An arginine on a strand of the target, a gammaproteobacterial tyrosyl-tRNA synthetase, sat at the heart of the site, met by three residues of a nanobody's CDR3 loop. All structures and binding outcomes here came from a model, and none was measured.

Target sequence, possibly a single domain: MEAIALPHGLAIANLLKEAGLVASTSEALRMIKQGAVKCDGEKVEDTHAVPAAGSAIYQVGKRRIAKITLA

Starting nanobody: QVKLEESGGGLVQAGGSLRLSCAASERILDFYSVAWFRQAPGAEREFVAVIMLRVDLTYYADSVKGRFTISRDNAKVTVYLQMNNLKREDTAVYFCAVQNSLVADLGPEAFDYWGQGTQVTVSS

Numbering runs sequentially along each chain, without an antibody scheme. The arginine was target Arg63, which formed salt bridges with binder Asp105 and Glu109 and a backbone hydrogen bond with Leu106. Binder Ala104 bonded to the backbone of target Ile65, while CDR2 covered the target's Ile57, Ile65 and N-terminal residues.

With Asp105→Glu in CDR3, the predicted verdict for binding was impairment. Aspartate had paired with target Arg63, whereas the mutant could not be placed reliably on the target. The charge was unchanged, so the extra methylene may have carried the carboxylate out of position.

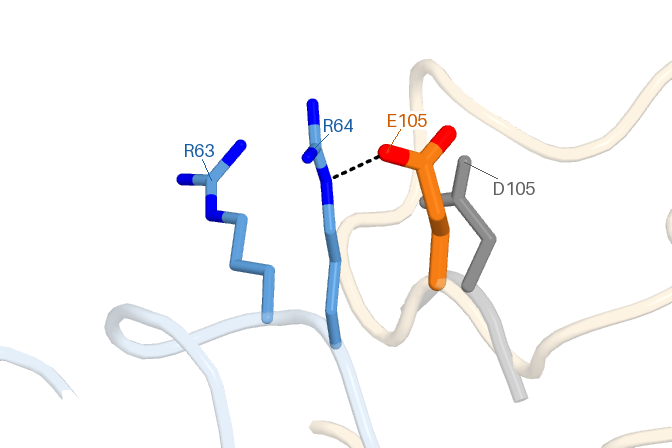
Asp105→Glu by target Arg63 and Arg64, with the old side chain gray, the new one orange and target residues blue. These views use one predicted model apiece and draw its polar contacts as dashes; the text counts only contacts that most of the models share.

Our model suggested that Arg54→Asp in CDR2, with Leu106→Pro in CDR3, hindered recognition. Arg54 had formed a salt bridge with target Glu2, and Leu106 had bonded to the backbone of Arg63. Aspartate could repel Glu2 and proline lacks an amide hydrogen, so either might explain why no dependable complex emerged.

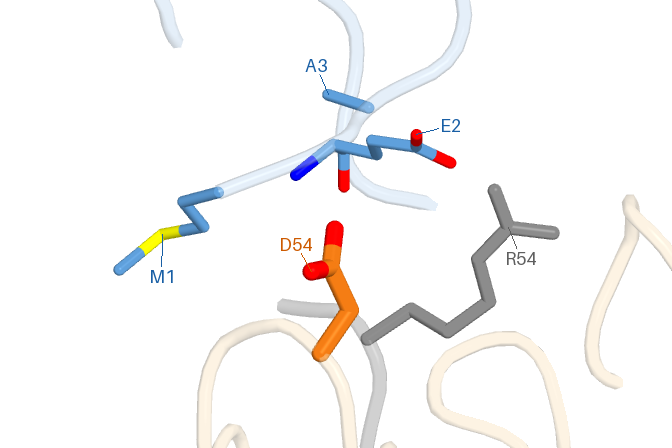
Arg54→Asp, laid onto the earlier pose, with target Met1, Glu2 and Ala3.

I'd call Ala104→Pro a predicted loser for binding. Alanine's backbone had hydrogen-bonded to target Ile65, and the mutant's position was uncertain. Proline's ring restricts the backbone and removes its donor, probably spoiling this strand-like pairing.

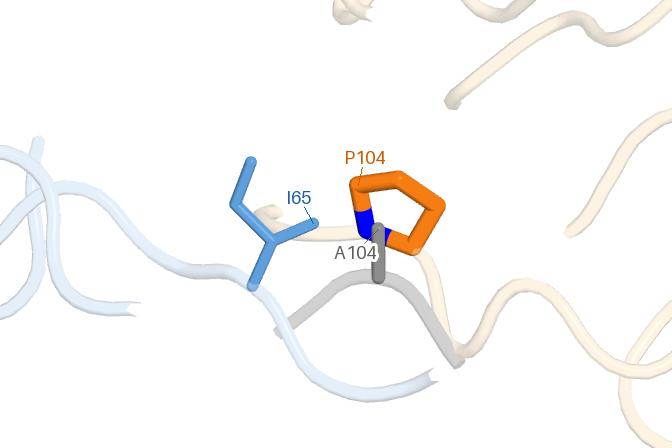
Ala104→Pro, laid onto the earlier pose, with target Ile65.

Leu57→Ser in CDR2 and Glu109→Asn in CDR3 made for a worse binder in the prediction. Leucine had rested against target Ile57, and glutamate had paired with Arg63. The mutant, which found no convincing fit, gave up both a hydrophobic side chain and a charge, leaving the cause unresolved.

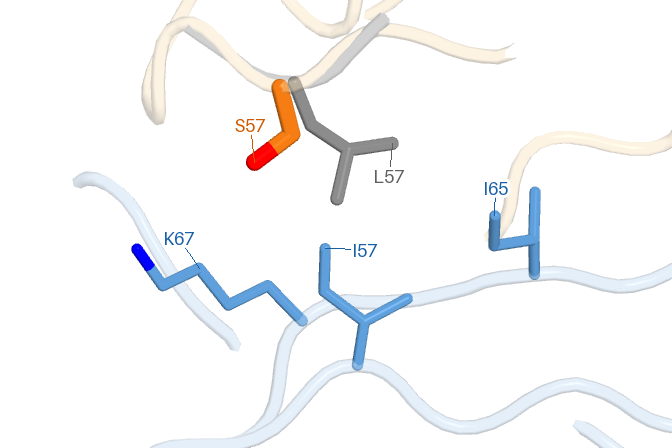
Leu57→Ser near target Ile57, Ile65 and Lys67.

Introducing Val55→Pro in CDR2 and Gly107→Lys in CDR3 lowered predicted affinity. Valine had touched target Met1, Glu2, Ala3 and Lys67, while glycine only grazed Arg63. No trustworthy arrangement resulted, perhaps because proline distorted the loop or lysine put positive charge beside the arginine.

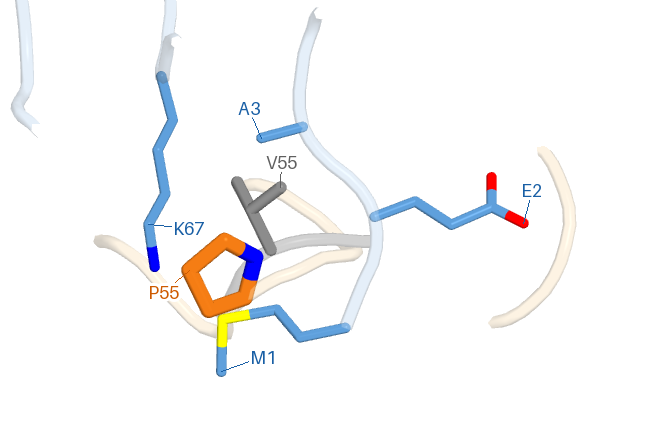
Val55→Pro, laid onto the earlier pose, with target Met1, Glu2, Ala3 and Lys67.

When Val55→Pro was paired with Leu102→Ile in CDR3, the computed verdict was impairment. Leucine had lain against target Ile4, and the new contacts could not be established. Proline was the shared suspect in these two mutants, but it was never tested alone.

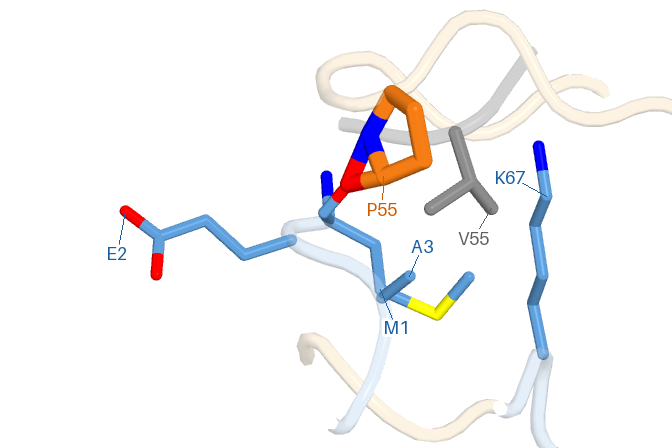
Val55→Pro near target Met1, Glu2, Ala3 and Lys67.

The model indicated that Leu57→Lys with Tyr59→Glu weakened recognition. These CDR2 residues had covered target Ile57 and Ile65, respectively, and the mutant lacked a credible binding mode. Charged groups are costly to bury, so the pair probably suited this hydrophobic patch poorly.

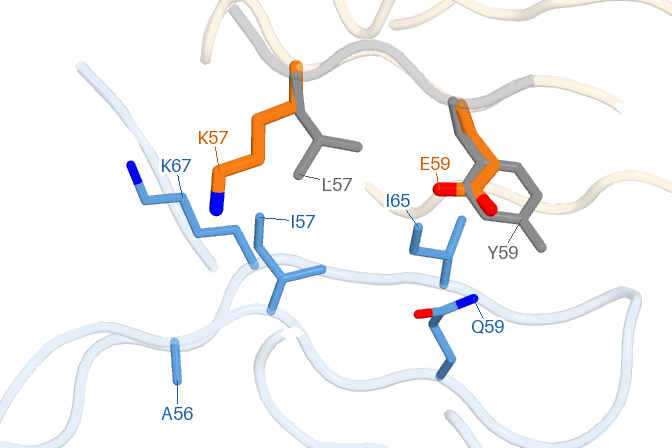
Leu57→Lys and Tyr59→Glu, laid onto the earlier pose, near target Ile57, Gln59 and Ile65.

Leu102→Tyr counted as a loser for predicted binding. Leucine's contact with target Ile4 gave way to an uncertain complex. A broad, rigid ring may have fitted this spot less readily than a flexible chain.

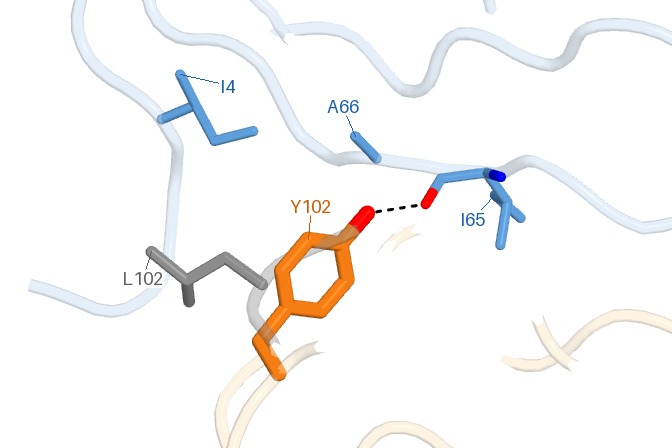
Leu102→Tyr near target Ile4, Ile65 and Ala66.

Against the target, Leu106→Phe gave what was expected to be a worse binder. Leucine had both nestled against target Arg63 and bonded to its backbone, but the mutant had no reliable placement. Phenylalanine can make the same backbone bond, so its shape was the likelier problem.

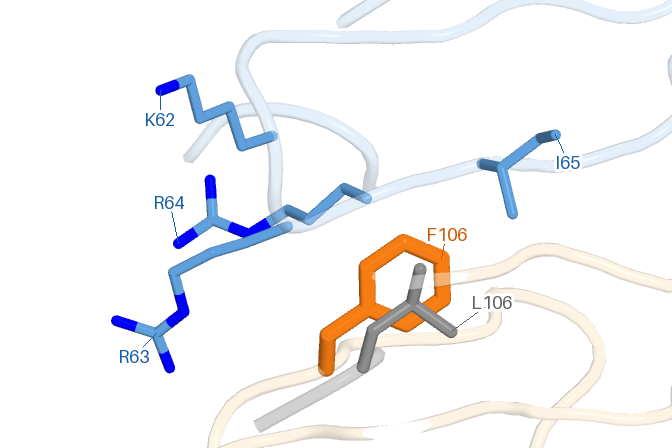
Leu106→Phe near target Lys62, Arg63, Arg64 and Ile65.

Introducing Leu57→Phe raised predicted affinity. Where leucine had reached only target Ile57, the ring spanned Ile57 and Ile65, plausibly burying more hydrophobic surface. Elsewhere, binder Asp62 gained a salt bridge with target Lys62. This mutant became the working design.

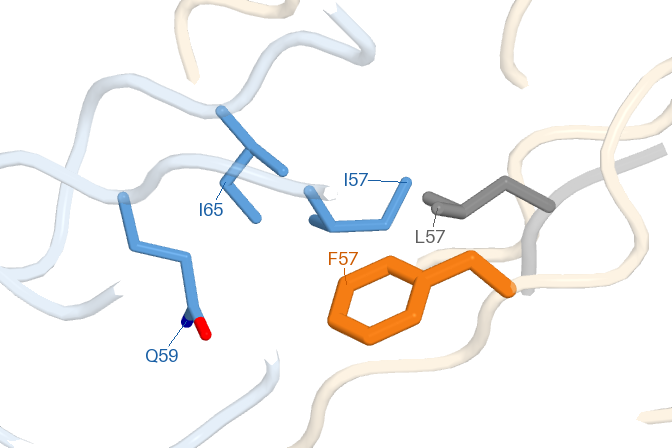
Leu57→Phe near target Ile57, Gln59 and Ile65.

For Asp105→Trp, the modelled verdict on binding was severe impairment. In the working design, aspartate bridged both target Arg63 and Arg64. The bulky, neutral indole could replace neither salt bridge, a likely reason the mutant could not be positioned with confidence.

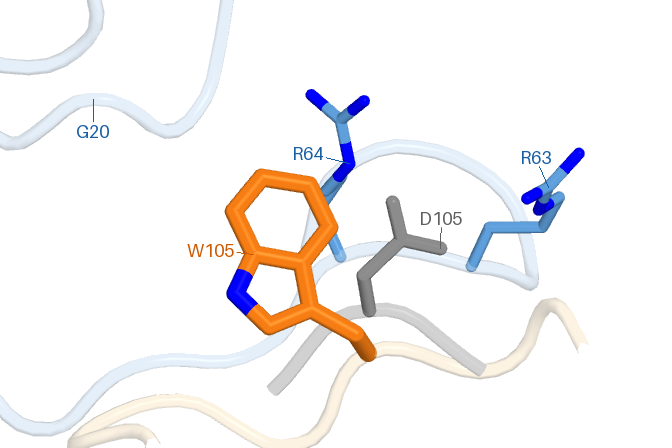
Asp105→Trp, laid onto the earlier pose, with target Gly20, Arg63 and Arg64.

Our model suggested that Ala104→Ile enhanced recognition. The backbone bond to target Ile65 persisted, while binder Met52 and Val103 lost their contacts with target Ile65 and Ala66, respectively. The contacts did not explain the gain, though isoleucine's preference for an extended backbone may have helped. The mutation was kept.

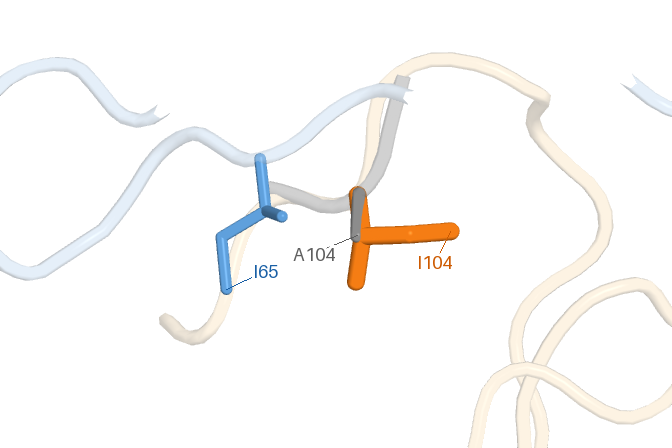
Ala104→Ile beside target Ile65.

I'd call Ile104→Asn a heavy loser for predicted binding. Isoleucine had maintained the backbone pairing with target Ile65, while the mutant had no dependable fit. A polar amide was probably unwelcome beside that hydrophobic residue.

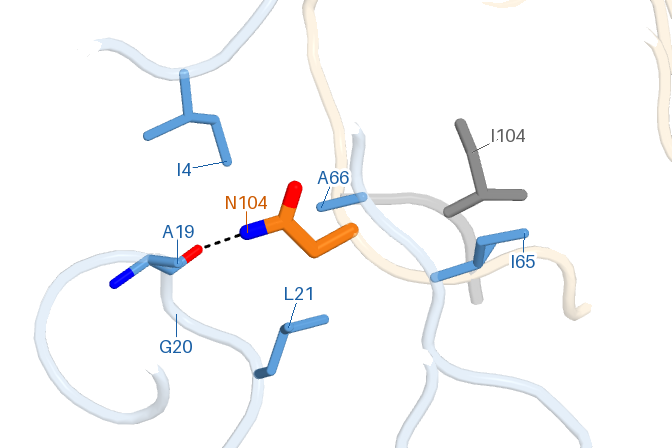
Ile104→Asn near target Ile4, Leu21, Ile65 and Ala66.

Asp105→Thr made for a far worse binder, by the model's estimate. Threonine had no charge to offer target Arg63 and Arg64, and the complex was left in doubt. With glutamate and tryptophan also unfavorable, the position appeared to need both aspartate's charge and its short reach.

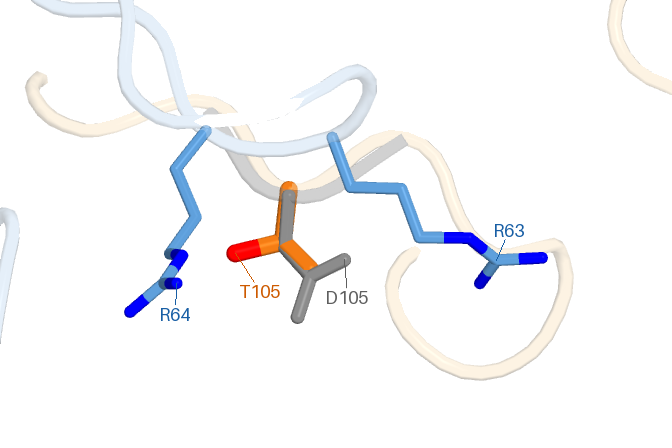
Asp105→Thr beside target Arg63 and Arg64.

Introducing Ile104→Leu increased computed affinity. Leucine retained the backbone bond to target Ile65 and added side-chain packing against it. Moving the branch one carbon outward apparently gave a better fit, and the mutation joined the working design.

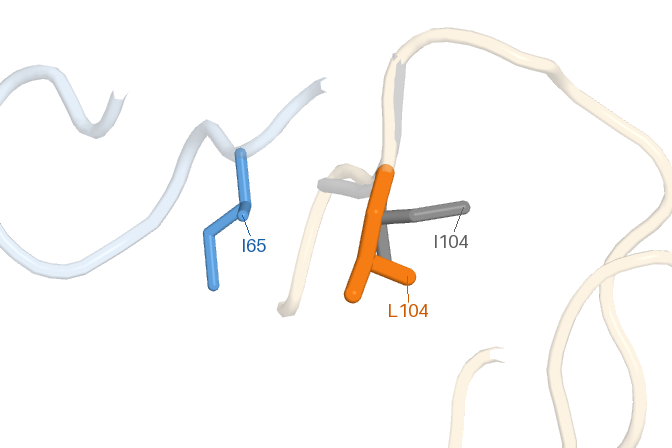
Ile104→Leu beside target Ile65.

With Val55→Ala, the predicted verdict for binding was essentially no change. Valine had by then contacted target Glu2 and Lys67, and alanine kept only Lys67, suggesting that the Glu2 contact contributed little. The working design retained valine.

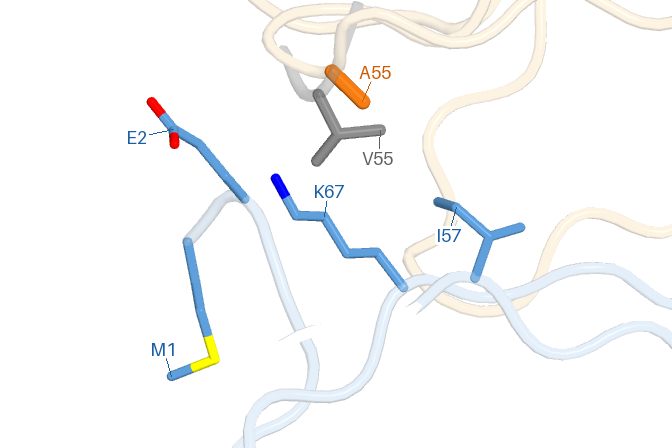
Val55→Ala near target Met1, Glu2, Ile57 and Lys67.

The model suggested that Met52→Ser in CDR2, with Leu102→Arg in CDR3, improved recognition. Methionine had only brushed target Ile65, whereas serine hydrogen-bonded to the backbone of Met1. Leucine had touched target Glu2 and Ile4; arginine kept the Ile4 contact and bonded to the backbones of Glu2 and Ala3. Target Met1 also gained a hydrogen bond from binder Ser33 and packing from Phe57 and Leu104. The pair seemed to secure the target's N-terminus, and both mutations were carried forward, their separate contributions unknown.

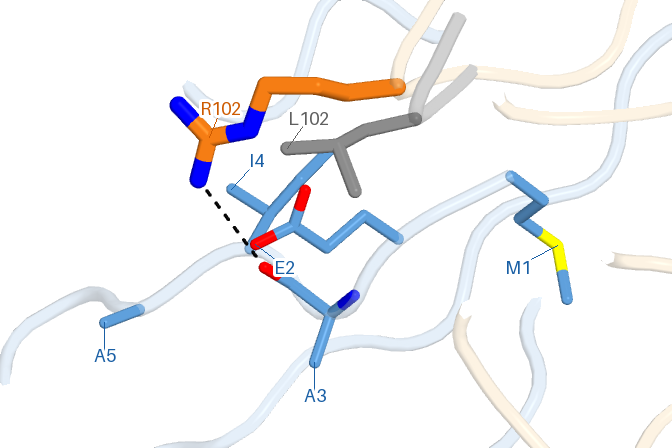
Leu102→Arg along target Met1, Glu2, Ala3 and Ile4.

I'd rate Tyr32→Thr in CDR1, with Gly107→Tyr in CDR3, a predicted winner for binding. Threonine gave up tyrosine's contact with target Glu2, but preserved the packing and backbone bond with Met1 and added another hydrogen bond to its backbone. Tyr107 lay against target Arg63, which glycine had scarcely reached, and aromatic rings often suit arginine. Binder Arg102, Val103 and Asp105 also gained packing with target Glu2, Arg64 and Arg63, respectively. Either mutation could have driven the gain, and both were adopted.

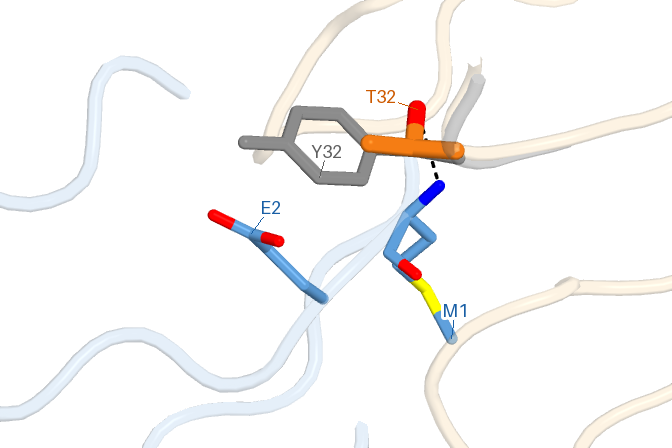
Tyr32→Thr beside target Met1 and Glu2.

Ser52→Thr left the binder about unchanged in predicted strength. Serine's hydrogen bond to target Met1 was exchanged for packing, and binder Val55 also came to touch Met1. These changes may have offset one another, and serine stayed.

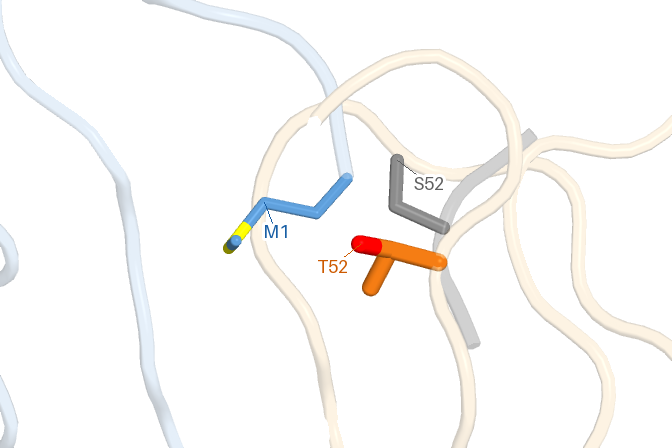
Ser52→Thr beside target Met1.

The best design overall carried Tyr32→Thr, Met52→Ser, Leu57→Phe, Leu102→Arg, Ala104→Leu and Gly107→Tyr. It was predicted to bind far better than the start, with a confidently modelled interface.

Final nanobody: QVKLEESGGGLVQAGGSLRLSCAASERILDFTSVAWFRQAPGAEREFVAVISLRVDFTYYADSVKGRFTISRDNAKVTVYLQMNNLKREDTAVYFCAVQNSRVLDLYPEAFDYWGQGTQVTVSS

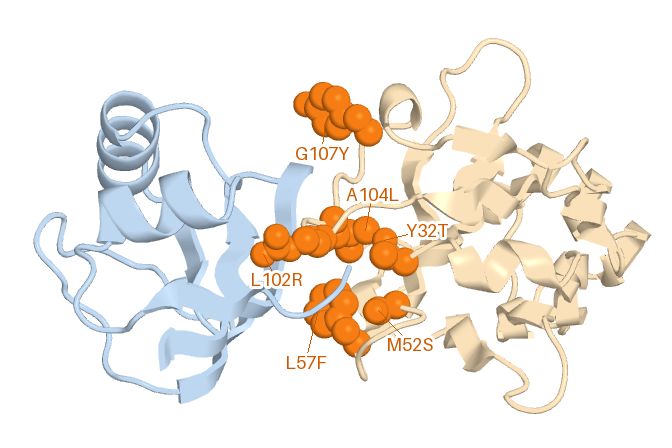
The final complex, with the target pale blue, the binder pale orange and side chains that differ from the start as orange spheres.

The predictions favored a binder whose CDR3 paired with the backbone of target Arg63 and Ile65 through positions 106 and 104. Leucine was the best residue tried at both, and aspartate was preferred at 105, facing target Arg63 and Arg64. The hydrophobic patch of target Ile57 and Ile65 favored phenylalanine at binder 57, with Tyr59 retained alongside.

At the target's N-terminus, the favored design placed small hydroxyl side chains at binder 32, 33 and 52 around Met1, with Arg54 against Glu2 and Arg102 along the backbone. Tyr107 covered target Arg63, although the mutations at 32, 52, 102 and 107 were favored only in pairs. If the target sequence is an excised domain, the Met1 contacts may not transfer to the whole enzyme.

The predictions argued against replacing binder Asp105, even with glutamate, against proline or asparagine at 104, and against tyrosine at 102 or phenylalanine at 106. Less certainly, since the evidence came from double mutants, they discouraged proline at 55 or 106, polar or charged residues over the isoleucine patch, and like charges facing target Glu2 or Arg63.